# Antibody Fv design against UPF0235 protein C4K48_09130

The target was UPF0235 protein C4K48_09130 from a Thorarchaeota archaeon.

Target sequence: MEAVDILIDMSEKSIWENERGTFIKVIVRPNSRSKEFVSEMTPEAVHLNLTGPAREGKANTELVKRMAKTLGVTTGTITMVAGHRSREKTLLVTDITREVVIQKLSEAI

Starting Fv, with heavy chain (HC) and light chain (LC) each numbered sequentially: VH: QVQLQESGPGLVKPSETLSLTCSVSGGSIIYKEWTWIRQPPGKGLEWVGYITSEGETNYNPSLKSRITISVAPSKNHFSLELTSMTAADTAVYYCARFTMEFGSMKHYWGQGTLVTVSS VL: DIVMTQSPVSLPVTPGEPASISCNSSQSLLDRWGLNRLDWYLQKPGQSPKLMIYLASNRAFGVPDRFSGSGSGTDFTLKISRVEAEDVGVYYCMQDLSDRLTFGPGTRVDIK

A model of the two together, with the target as the first chain:
């Protein structure tokens, strides 16, 4: 069984698709020394490392930029629909399917 | 499904400290932001403040010197203390969580608890 | 603080007729992603507030399509195309653009 197939089964609450696009619930670790963007995928959230503080606009800009690169989309397709003040955030990504999001995030671990 | 429940005394004497706890069930308190809102009887809603699970707080400036909001992750609770209570602080107190789940905005409110300030 | 105002203060309505409620903010509620951070709540007597419209124009789950929200920046409107008896209560707008949430003073909708 491929690791991607296991992650598809385990991402039921963290990654959701509807007619607006694919939603990704993320938990960010600010001020991280890790260079790895995606640290873990759990059923509840995708865990991410950011170098900046979570509350500054630079950290949210870093999040969107690195997510766009990881997913192979432009930053303009990503909006933060919830969680701009907290470590738990929800992103909406247009023009990409849930299955492709899971695949690209798992490849980035 | 996340559920919020306020608990604490319904009656507080003037000048004493109100202490309320919000119990969170159906989900973990960590990594999130948690809010207190109050409503004096017959009046509008007033934001009291929030806390992140990491302990970062922001308080309504009109109440700021009297508020302490805290989080107890091991108990899955967060709390409000409001010192020097007066009749103006009589209100229904709500705990709340504003989030998005499954692509839909979800706003969770407790049932509210009436706190009366009386001699 | 972002000051929120609402009009009218009280709105008596006849069932089956439309209703319209205005909300204004002291500064623009557009965030950096182009979302208007304005929500509408209904509080029925004796109940907690219930989310009706989020991000200016999106109906919350289970909210009938007779409710609609519009507006951008500083001026927002909630409309009910045909008022029903269960729509009675106080409607509040709320902004969450800033770190300090603020509510409008409320609009009471009653059946006349």
């Amino acid at each position: 069984m491929e690791a991607v197939d296991i992650l598809i089964d385990m991402s039921e609450k963290s990654i959701w698709e509807n007619e607006r696009g694919t939603f990704i619930k993320v938990i960010v670790r600010p001020n991280s020394r890790s260079k790895e963007f995606v640290s873990e995928m759990t059923p509840e959230a995708v865990h991410l490392n950011l170098t900046g503080p979570a509350r500054e606009g630079k950290a949210n800009t870093e999040l969107v930029k690195r997510m766009a690169k990881t997913l192979g989309v432009t930053t303009g397709t990503i909006t933060m629909v919830a969680g701009h003040r907290s470590r738990e955030k929800t992103l909406l990504v247009t023009d990409i399917t849930r299955e492709v999001v899971i695949q690209k995030l798992s490849e980035a671990i | 499904q996340v559920q919020l429940q306020e608990s604490g005394p319904g009656l507080v004497k003037p000048s004493e400290t109100l202490s309320l706890t919000c119990s969170v069930s159906g989900g973990s308190i960590i990594y999130k932001e948690w809010t207190w809102i109050r409503q004096p009887p017959g009046k509008g809603l007033e934001w009291v403040g929030y806390i992140t699970s990491e302990g970062e707080t922001n308080y309504n400036p009109s109440l700021k010197s009297r508020i302490t909001i805290s989080v107890a992750p091991s108990k899955n609770h967060f709390s409000l203390e409001l010192t020097s209570m007066t009749a103006a602080d009589t209100a229904v107190y709500y705990c709340a969580r504003f989030t998005m789940e499954f692509g839909s905005m979800k706003h969770y409110w407790g049932q509210g608890t009436l706190v009366t300030v009386s001699s | 603080d972002i000051v929120m105002t609402q009009s009218p203060v009280s709105l008596p309505v006849t069932p089956g007729e439309p209703a319209s409620i205005s909300c204004n903010s002291s500064q623009s509620l557009l965030d950096r992603w182009g979302l208007n951070r304005l929500d509408w709540y209904l509080q029925k007597p004796g109940q907690s507030p219930k989310l009706m419209i989020y991000l200016a124009s999106n109906r919350a789950f289970g909210v009938p399509d007779r409710f609609s929200g519009s507006g951008s920046g500083t001026d927002f409107t909630l409309k009910i195309s045909r008022v029903e008896a269960e729509d009675v209560g106080v409607y509040y707008c709320m902004q969450d653009l800033s770190d300090r949430l603020t509510f409008g003073p409320g609009t009471r909708v009653d059946i006349k």

All structures and changes in binding were computed, not measured.

## The light chain and the target's Arg20 and Val81

In terms of predicted binding, the first step, LC N58H, was an improvement over the starting design. LC Asn58, in CDR-L2, had made no lasting contact, whereas the histidine packed against target Arg20. Its flat, largely neutral ring probably suited the arginine by offering a surface without repelling it. The mutation was kept.

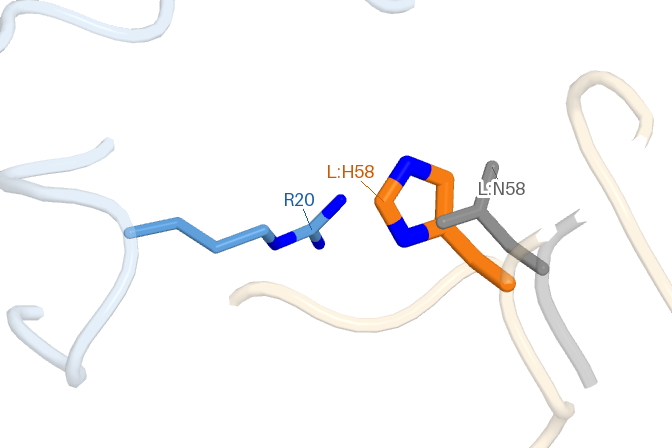
LC N58H beside target Arg20, with the old side chain in gray, the new one in orange and the target in blue. Throughout, dashed lines are the polar contacts of just the one model drawn; a bond that most other predictions lack is treated as absent in the text.

The LC R37I variant's affinity was estimated to be far lower than that of the best design so far. LC Arg37, in CDR-L1, had hydrogen-bonded to the backbone of target Met80 and Val81; with isoleucine, the complex could not be modelled reliably. A short hydrocarbon side chain cannot donate such bonds, suggesting that they anchored the loop. The arginine stayed.

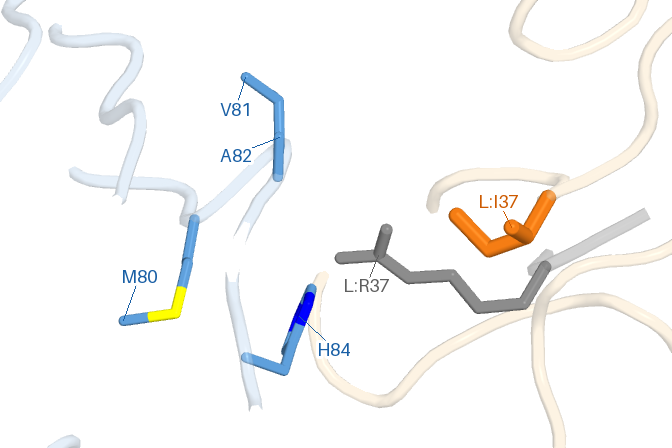
LC R37I with target Met80, Val81, Ala82 and His84.

With HC E101D/LC H58R, predicted affinity sank far below that of the best design so far. In CDR-H3, HC Glu101 had only grazed target Lys25, and the aspartate formed a salt bridge with it. LC Asp99 gained another with target Arg55, while LC Leu35 shifted from target Val81 to Thr79. However, LC Arg58 put a positive charge beside target Arg20, where histidine had packed. That repulsion was a plausible cause, though untested alone, and both mutations were dropped.

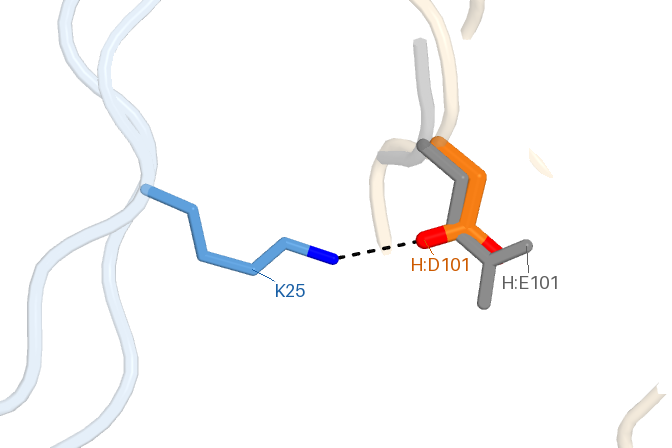
HC E101D with target Lys25.

## CDR-H3 and the neighbouring loops

What HC K32Y/M100H produced in the model was much weaker binding, with no dependable placement on the target. HC Lys32, in CDR-H1, had formed a salt bridge with target Glu88. HC Met100 had lain against target Phe23, Val81 and Thr90, with a backbone hydrogen bond to Lys25. Either losing the charge or putting a polar ring on that mostly hydrophobic patch could have been responsible. Neither mutation was kept.

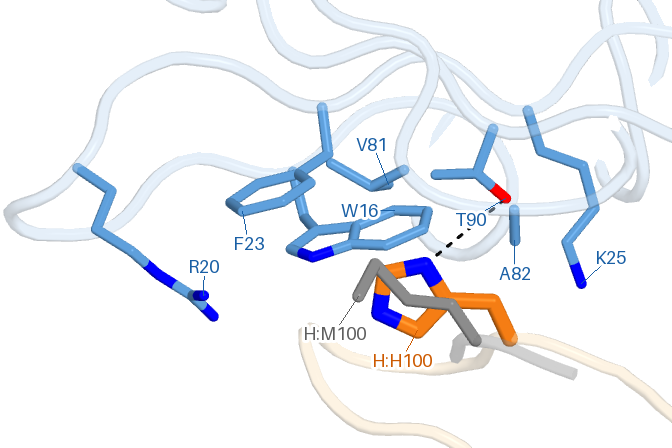
HC M100H among target residues including Phe23, Lys25, Val81 and Thr90.

For computed binding, HC F102M/LC S98F was an advance on the best design so far. HC Phe102 had packed on target Lys13 and hydrogen-bonded to Trp16 through its backbone; the methionine packed on both residues, perhaps because a flexible chain fitted more easily against the indole. In CDR-L3, LC Ser98 had brushed target Arg85, and the phenylalanine made no persistent contact in this model. HC Tyr50 also gained a hydrogen bond to that arginine. Both mutations were carried forward, with their separate contributions unresolved.

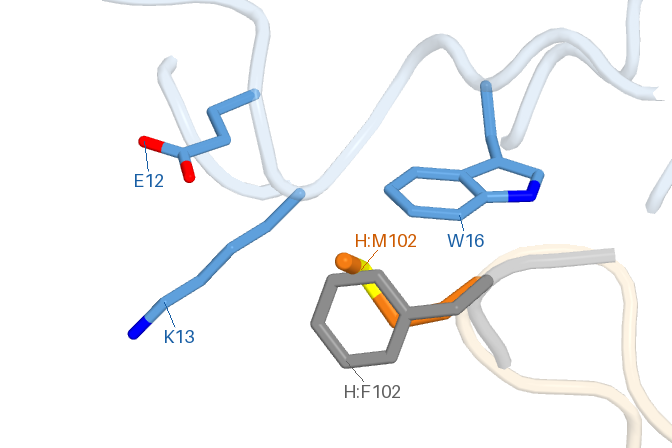
HC F102M with target Glu12, Lys13 and Trp16.

The HC Y50K/LC H58Q variant's affinity was estimated to be lower than that of the best design so far. HC Tyr50, in CDR-H2, had both packed against and hydrogen-bonded to target Arg85, which the like-charged lysine hardly reached. LC Gln58 preserved the packing on target Arg20 and added a hydrogen bond, so the lost tyrosine seemed the likelier cause. LC Arg37 also lost its bond to target Met80. The pair was discarded.

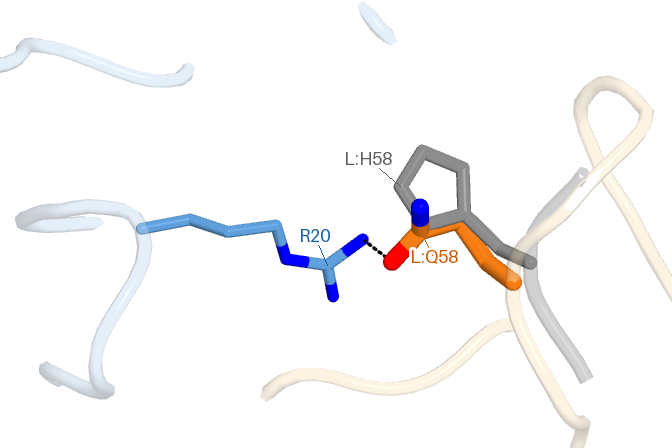
LC H58Q with target Arg20.

Under HC M100T/G103I, modelled affinity fell far below that of the best design so far, and no credible complex emerged. Threonine was probably too short to cover the target's Phe23, Val81 and Thr90 as HC Met100 had. HC Gly103 had lightly touched target Trp16, Asn18 and Phe23, where a branched side chain might have crowded the interface or distorted the loop. The two effects could not be separated, and both original residues stayed.

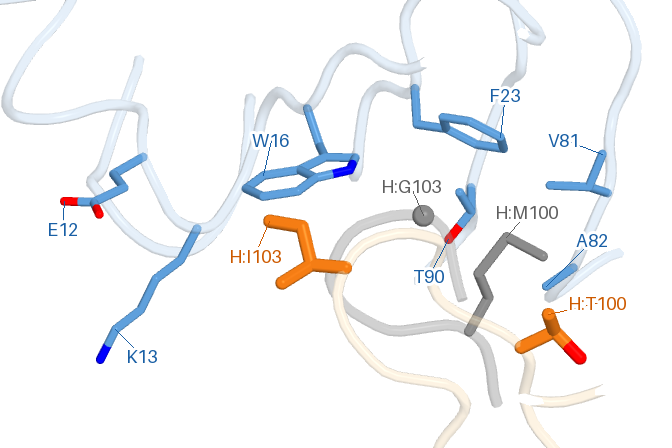
HC M100T/G103I laid onto the earlier design's pose, with target residues including Trp16, Phe23, Val81 and Thr90.

HC S104D/LC L97T produced tighter predicted binding than the best design so far. Neither serine nor aspartate at HC position 104 held a contact with the target, and LC position 97 only skimmed target His84 before and after. Elsewhere, LC Arg37 gained packing on His84, and framework residue LC Tyr54 gained a hydrogen bond to target Arg20. The mutated residues' own contacts did not explain the gain, which may have been indirect. Both were carried forward.

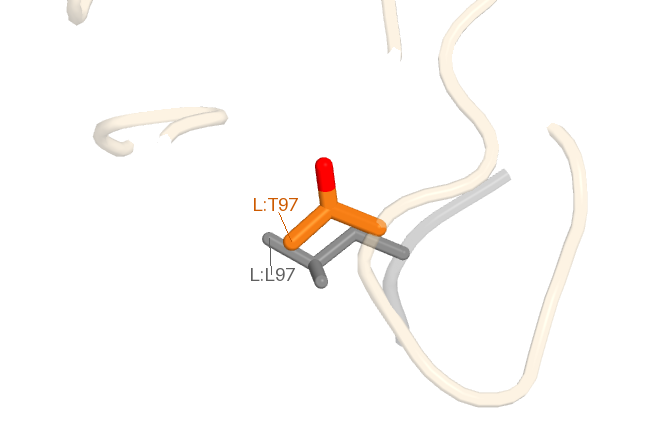
LC L97T, with no target residue close enough to be drawn.

## The heavy chain around the target's Lys25 and Glu88

In terms of predicted binding, HC E56D/T99W was a large setback from the best design so far. Shortening HC Glu56 removed its faint contact with target Arg55. The tryptophan packed on target Lys25 and Glu88, which HC Thr99 had only grazed, but HC Met100 lost its backbone bond to Lys25 and HC Met102 its packing on target Trp16. LC Arg32 also lost its bond to target Gly57. The bulky ring may have displaced CDR-H3, and neither mutation was retained.

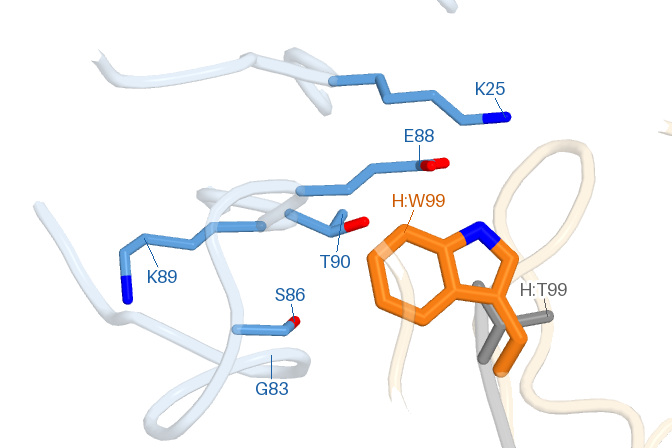
HC T99W with target residues including Lys25, Glu88 and Thr90.

The HC R97S/M102F variant's affinity was estimated to be below that of the best design so far. Serine gave up the salt bridge between HC Arg97 and target Glu88, and HC Lys32 now lay near the like charge of target Lys25. The restored phenylalanine packed on target Lys13 and Trp16 but lacked the methionine's backbone bond to Trp16. LC Arg32 also lost its hydrogen bonds. Either mutation could have contributed, and both were set aside.

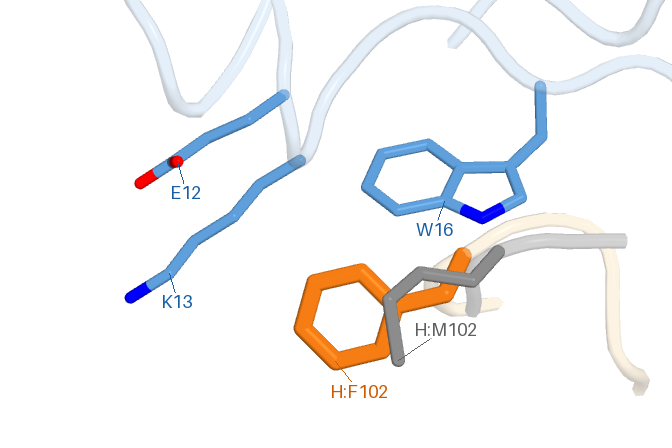
HC M102F with target Glu12, Lys13 and Trp16.

With HC K32F/T52H, computed affinity dropped below that of the best design so far. The phenylalanine still packed on target Glu88 but could not replace the salt bridge of HC Lys32, and HC Arg97 lost its bridge too. The histidine packed on target Arg85, which HC Thr52 had scarcely touched, and HC Thr99 gained a hydrogen bond to Glu88. These additions apparently did not make up for the lost charge pairing, and the pair was not kept.

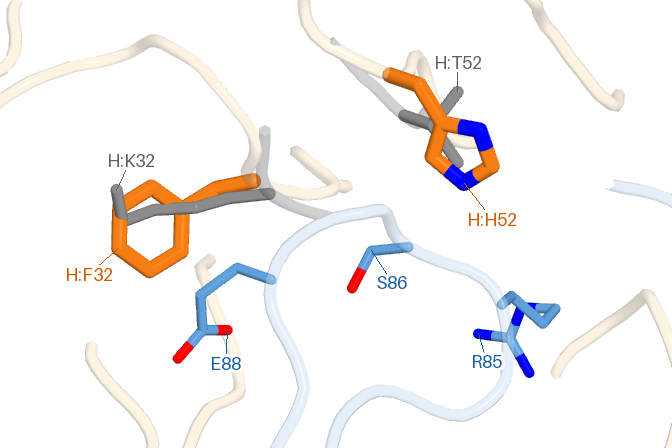
HC K32F/T52H with target Arg85, Ser86 and Glu88.

## CDR-L1 and the heavy-chain loops near the target's Arg87

What LC R32F/L35F yielded was weaker predicted binding than the best design so far. LC Arg32 had hydrogen-bonded to target Thr61 and the backbone of Gly57, while its replacement found no stable contact. LC Phe35 extended the leucine's packing on target Val81 to Thr79, but HC Tyr50 lost its bond to target Arg85. The extra hydrophobic contact seemingly did not offset the missing hydrogen bonds. Both mutations were dropped.

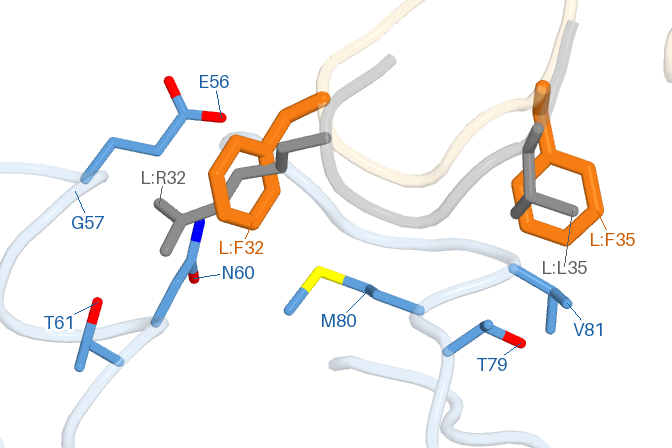
LC R32F/L35F with target residues including Gly57, Thr61, Thr79 and Val81.

For modelled binding, HC Y31D was a step backward from the best design so far. HC Tyr31 had packed on target Ile27 and Arg87 and made backbone-to-backbone hydrogen bonds with Arg87 and Glu88. Aspartate traded these for a salt bridge with Arg87, and HC Lys32 lost its bridge to Glu88. Although HC Ser53 gained contacts with Arg87, the aromatic ring probably seated CDR-H1 better than a charge could. The tyrosine stayed.

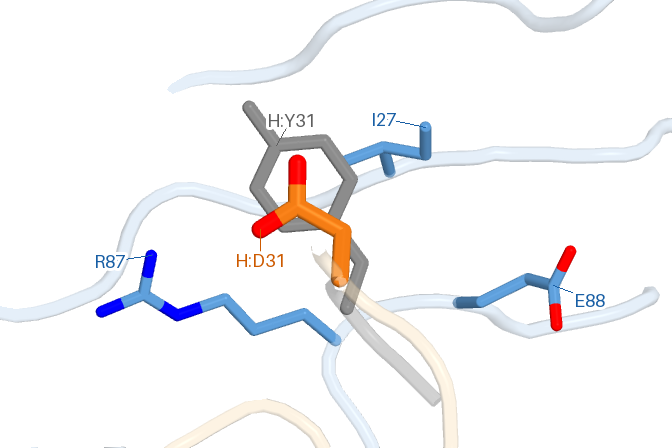
HC Y31D with target Ile27, Arg87 and Glu88.

The LC W33F/F98S variant's affinity was estimated to be close to that of the best design so far. LC Phe33 kept the tryptophan's packing on target Thr79 and Met80, exchanging Asn60 for Val64, so a smaller aromatic ring appeared sufficient. LC position 98 now bonded to target Arg85 through its backbone with either phenylalanine or serine, suggesting that its side chain mattered little. LC Arg37 lost its packing on target His84. Neither mutation was adopted.

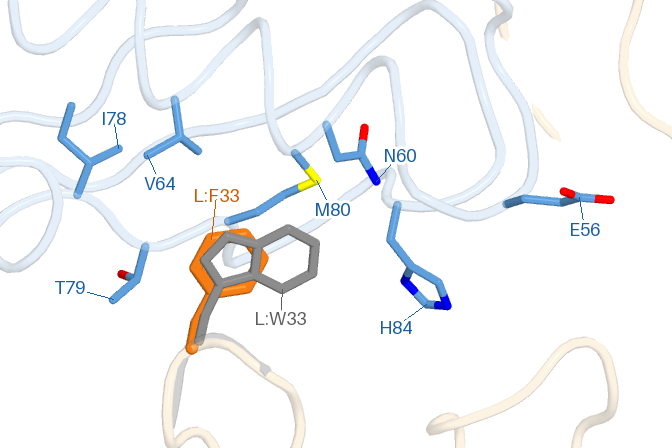
LC W33F with target residues including Asn60, Val64, Thr79 and Met80.

With HC K32Y/G103Y, predicted affinity sank far below that of the best design so far, and the Fv could not be placed with confidence. One tyrosine removed the charge that HC Lys32 had paired with target Glu88. The other added bulk where HC Gly103 had sat lightly against target Trp16, Asn18 and Phe23. Both positions had featured in earlier losses, but never alone, so the cause remained uncertain. Both mutations were discarded.

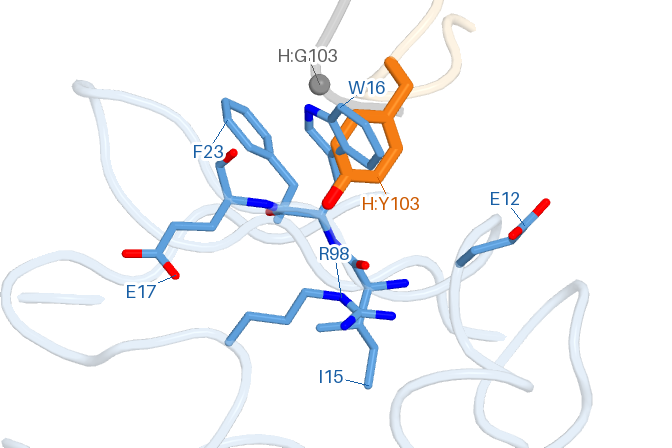
HC K32Y/G103Y's Tyr103 laid onto the earlier design's pose, with target residues including Trp16 and Phe23.

HC E54H produced much weaker computed binding than the best design so far. The histidine packed on target Arg87, as HC Glu54 had, but lacked its complementary negative charge. HC Tyr31 lost its backbone bond to Arg87, HC Lys32 lost its salt bridge to target Glu88, and HC Arg97 came near target Lys25. The acid may therefore have helped align the neighbouring loops, and it was retained.

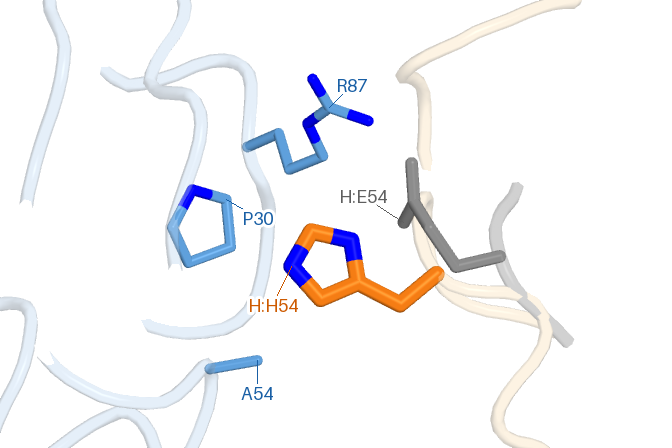
HC E54H with target Pro30, Ala54 and Arg87.

## The whole interface

The best design overall came from the eighth step. It combined HC F102M/S104D with LC N58H/L97T/S98F and was predicted to bind far better than the starting Fv, with a confidently modelled interface.

Final sequence: VH: QVQLQESGPGLVKPSETLSLTCSVSGGSIIYKEWTWIRQPPGKGLEWVGYITSEGETNYNPSLKSRITISVAPSKNHFSLELTSMTAADTAVYYCARFTMEMGDMKHYWGQGTLVTVSS VL: DIVMTQSPVSLPVTPGEPASISCNSSQSLLDRWGLNRLDWYLQKPGQSPKLMIYLASHRAFGVPDRFSGSGSGTDFTLKISRVEAEDVGVYYCMQDTFDRLTFGPGTRVDIK

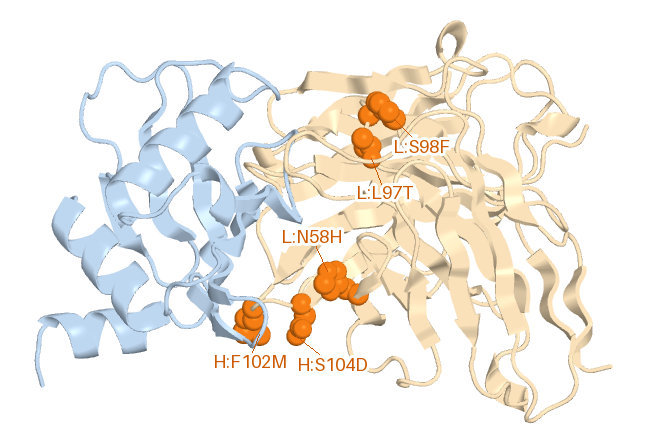
The final complex, with the target in pale blue, the binder in pale orange and side chains that differ from the start as orange spheres.

The predictions favored a binder matched to the target's Arg85 to Glu88 stretch. Positive HC Lys32 and Arg97 paired with Glu88, acidic HC Glu33 and LC Asp96 joined HC Tyr50 at Arg85, and aromatic HC Tyr31 and acidic HC Glu54 flanked Arg87. In CDR-H3, they favored flexible hydrophobic side chains, HC Met100 on the target's Phe23 patch and HC Met102 on its Trp16, alongside a small HC Thr99 and Gly103, though these preferences came from paired mutations.

On the light chain, they favored long hydrogen-bond donors, LC Arg37 for the target's Met80 and Val81 backbone and LC Arg32 for its Gly57 and Thr61. An aromatic ring suited LC position 33, and histidine suited LC position 58 beside target Arg20. They argued against positive charge facing target Arg20 or Arg85, added bulk in CDR-H3, and any new contact gained at the cost of the Glu88 salt bridges or the backbone hydrogen bonds.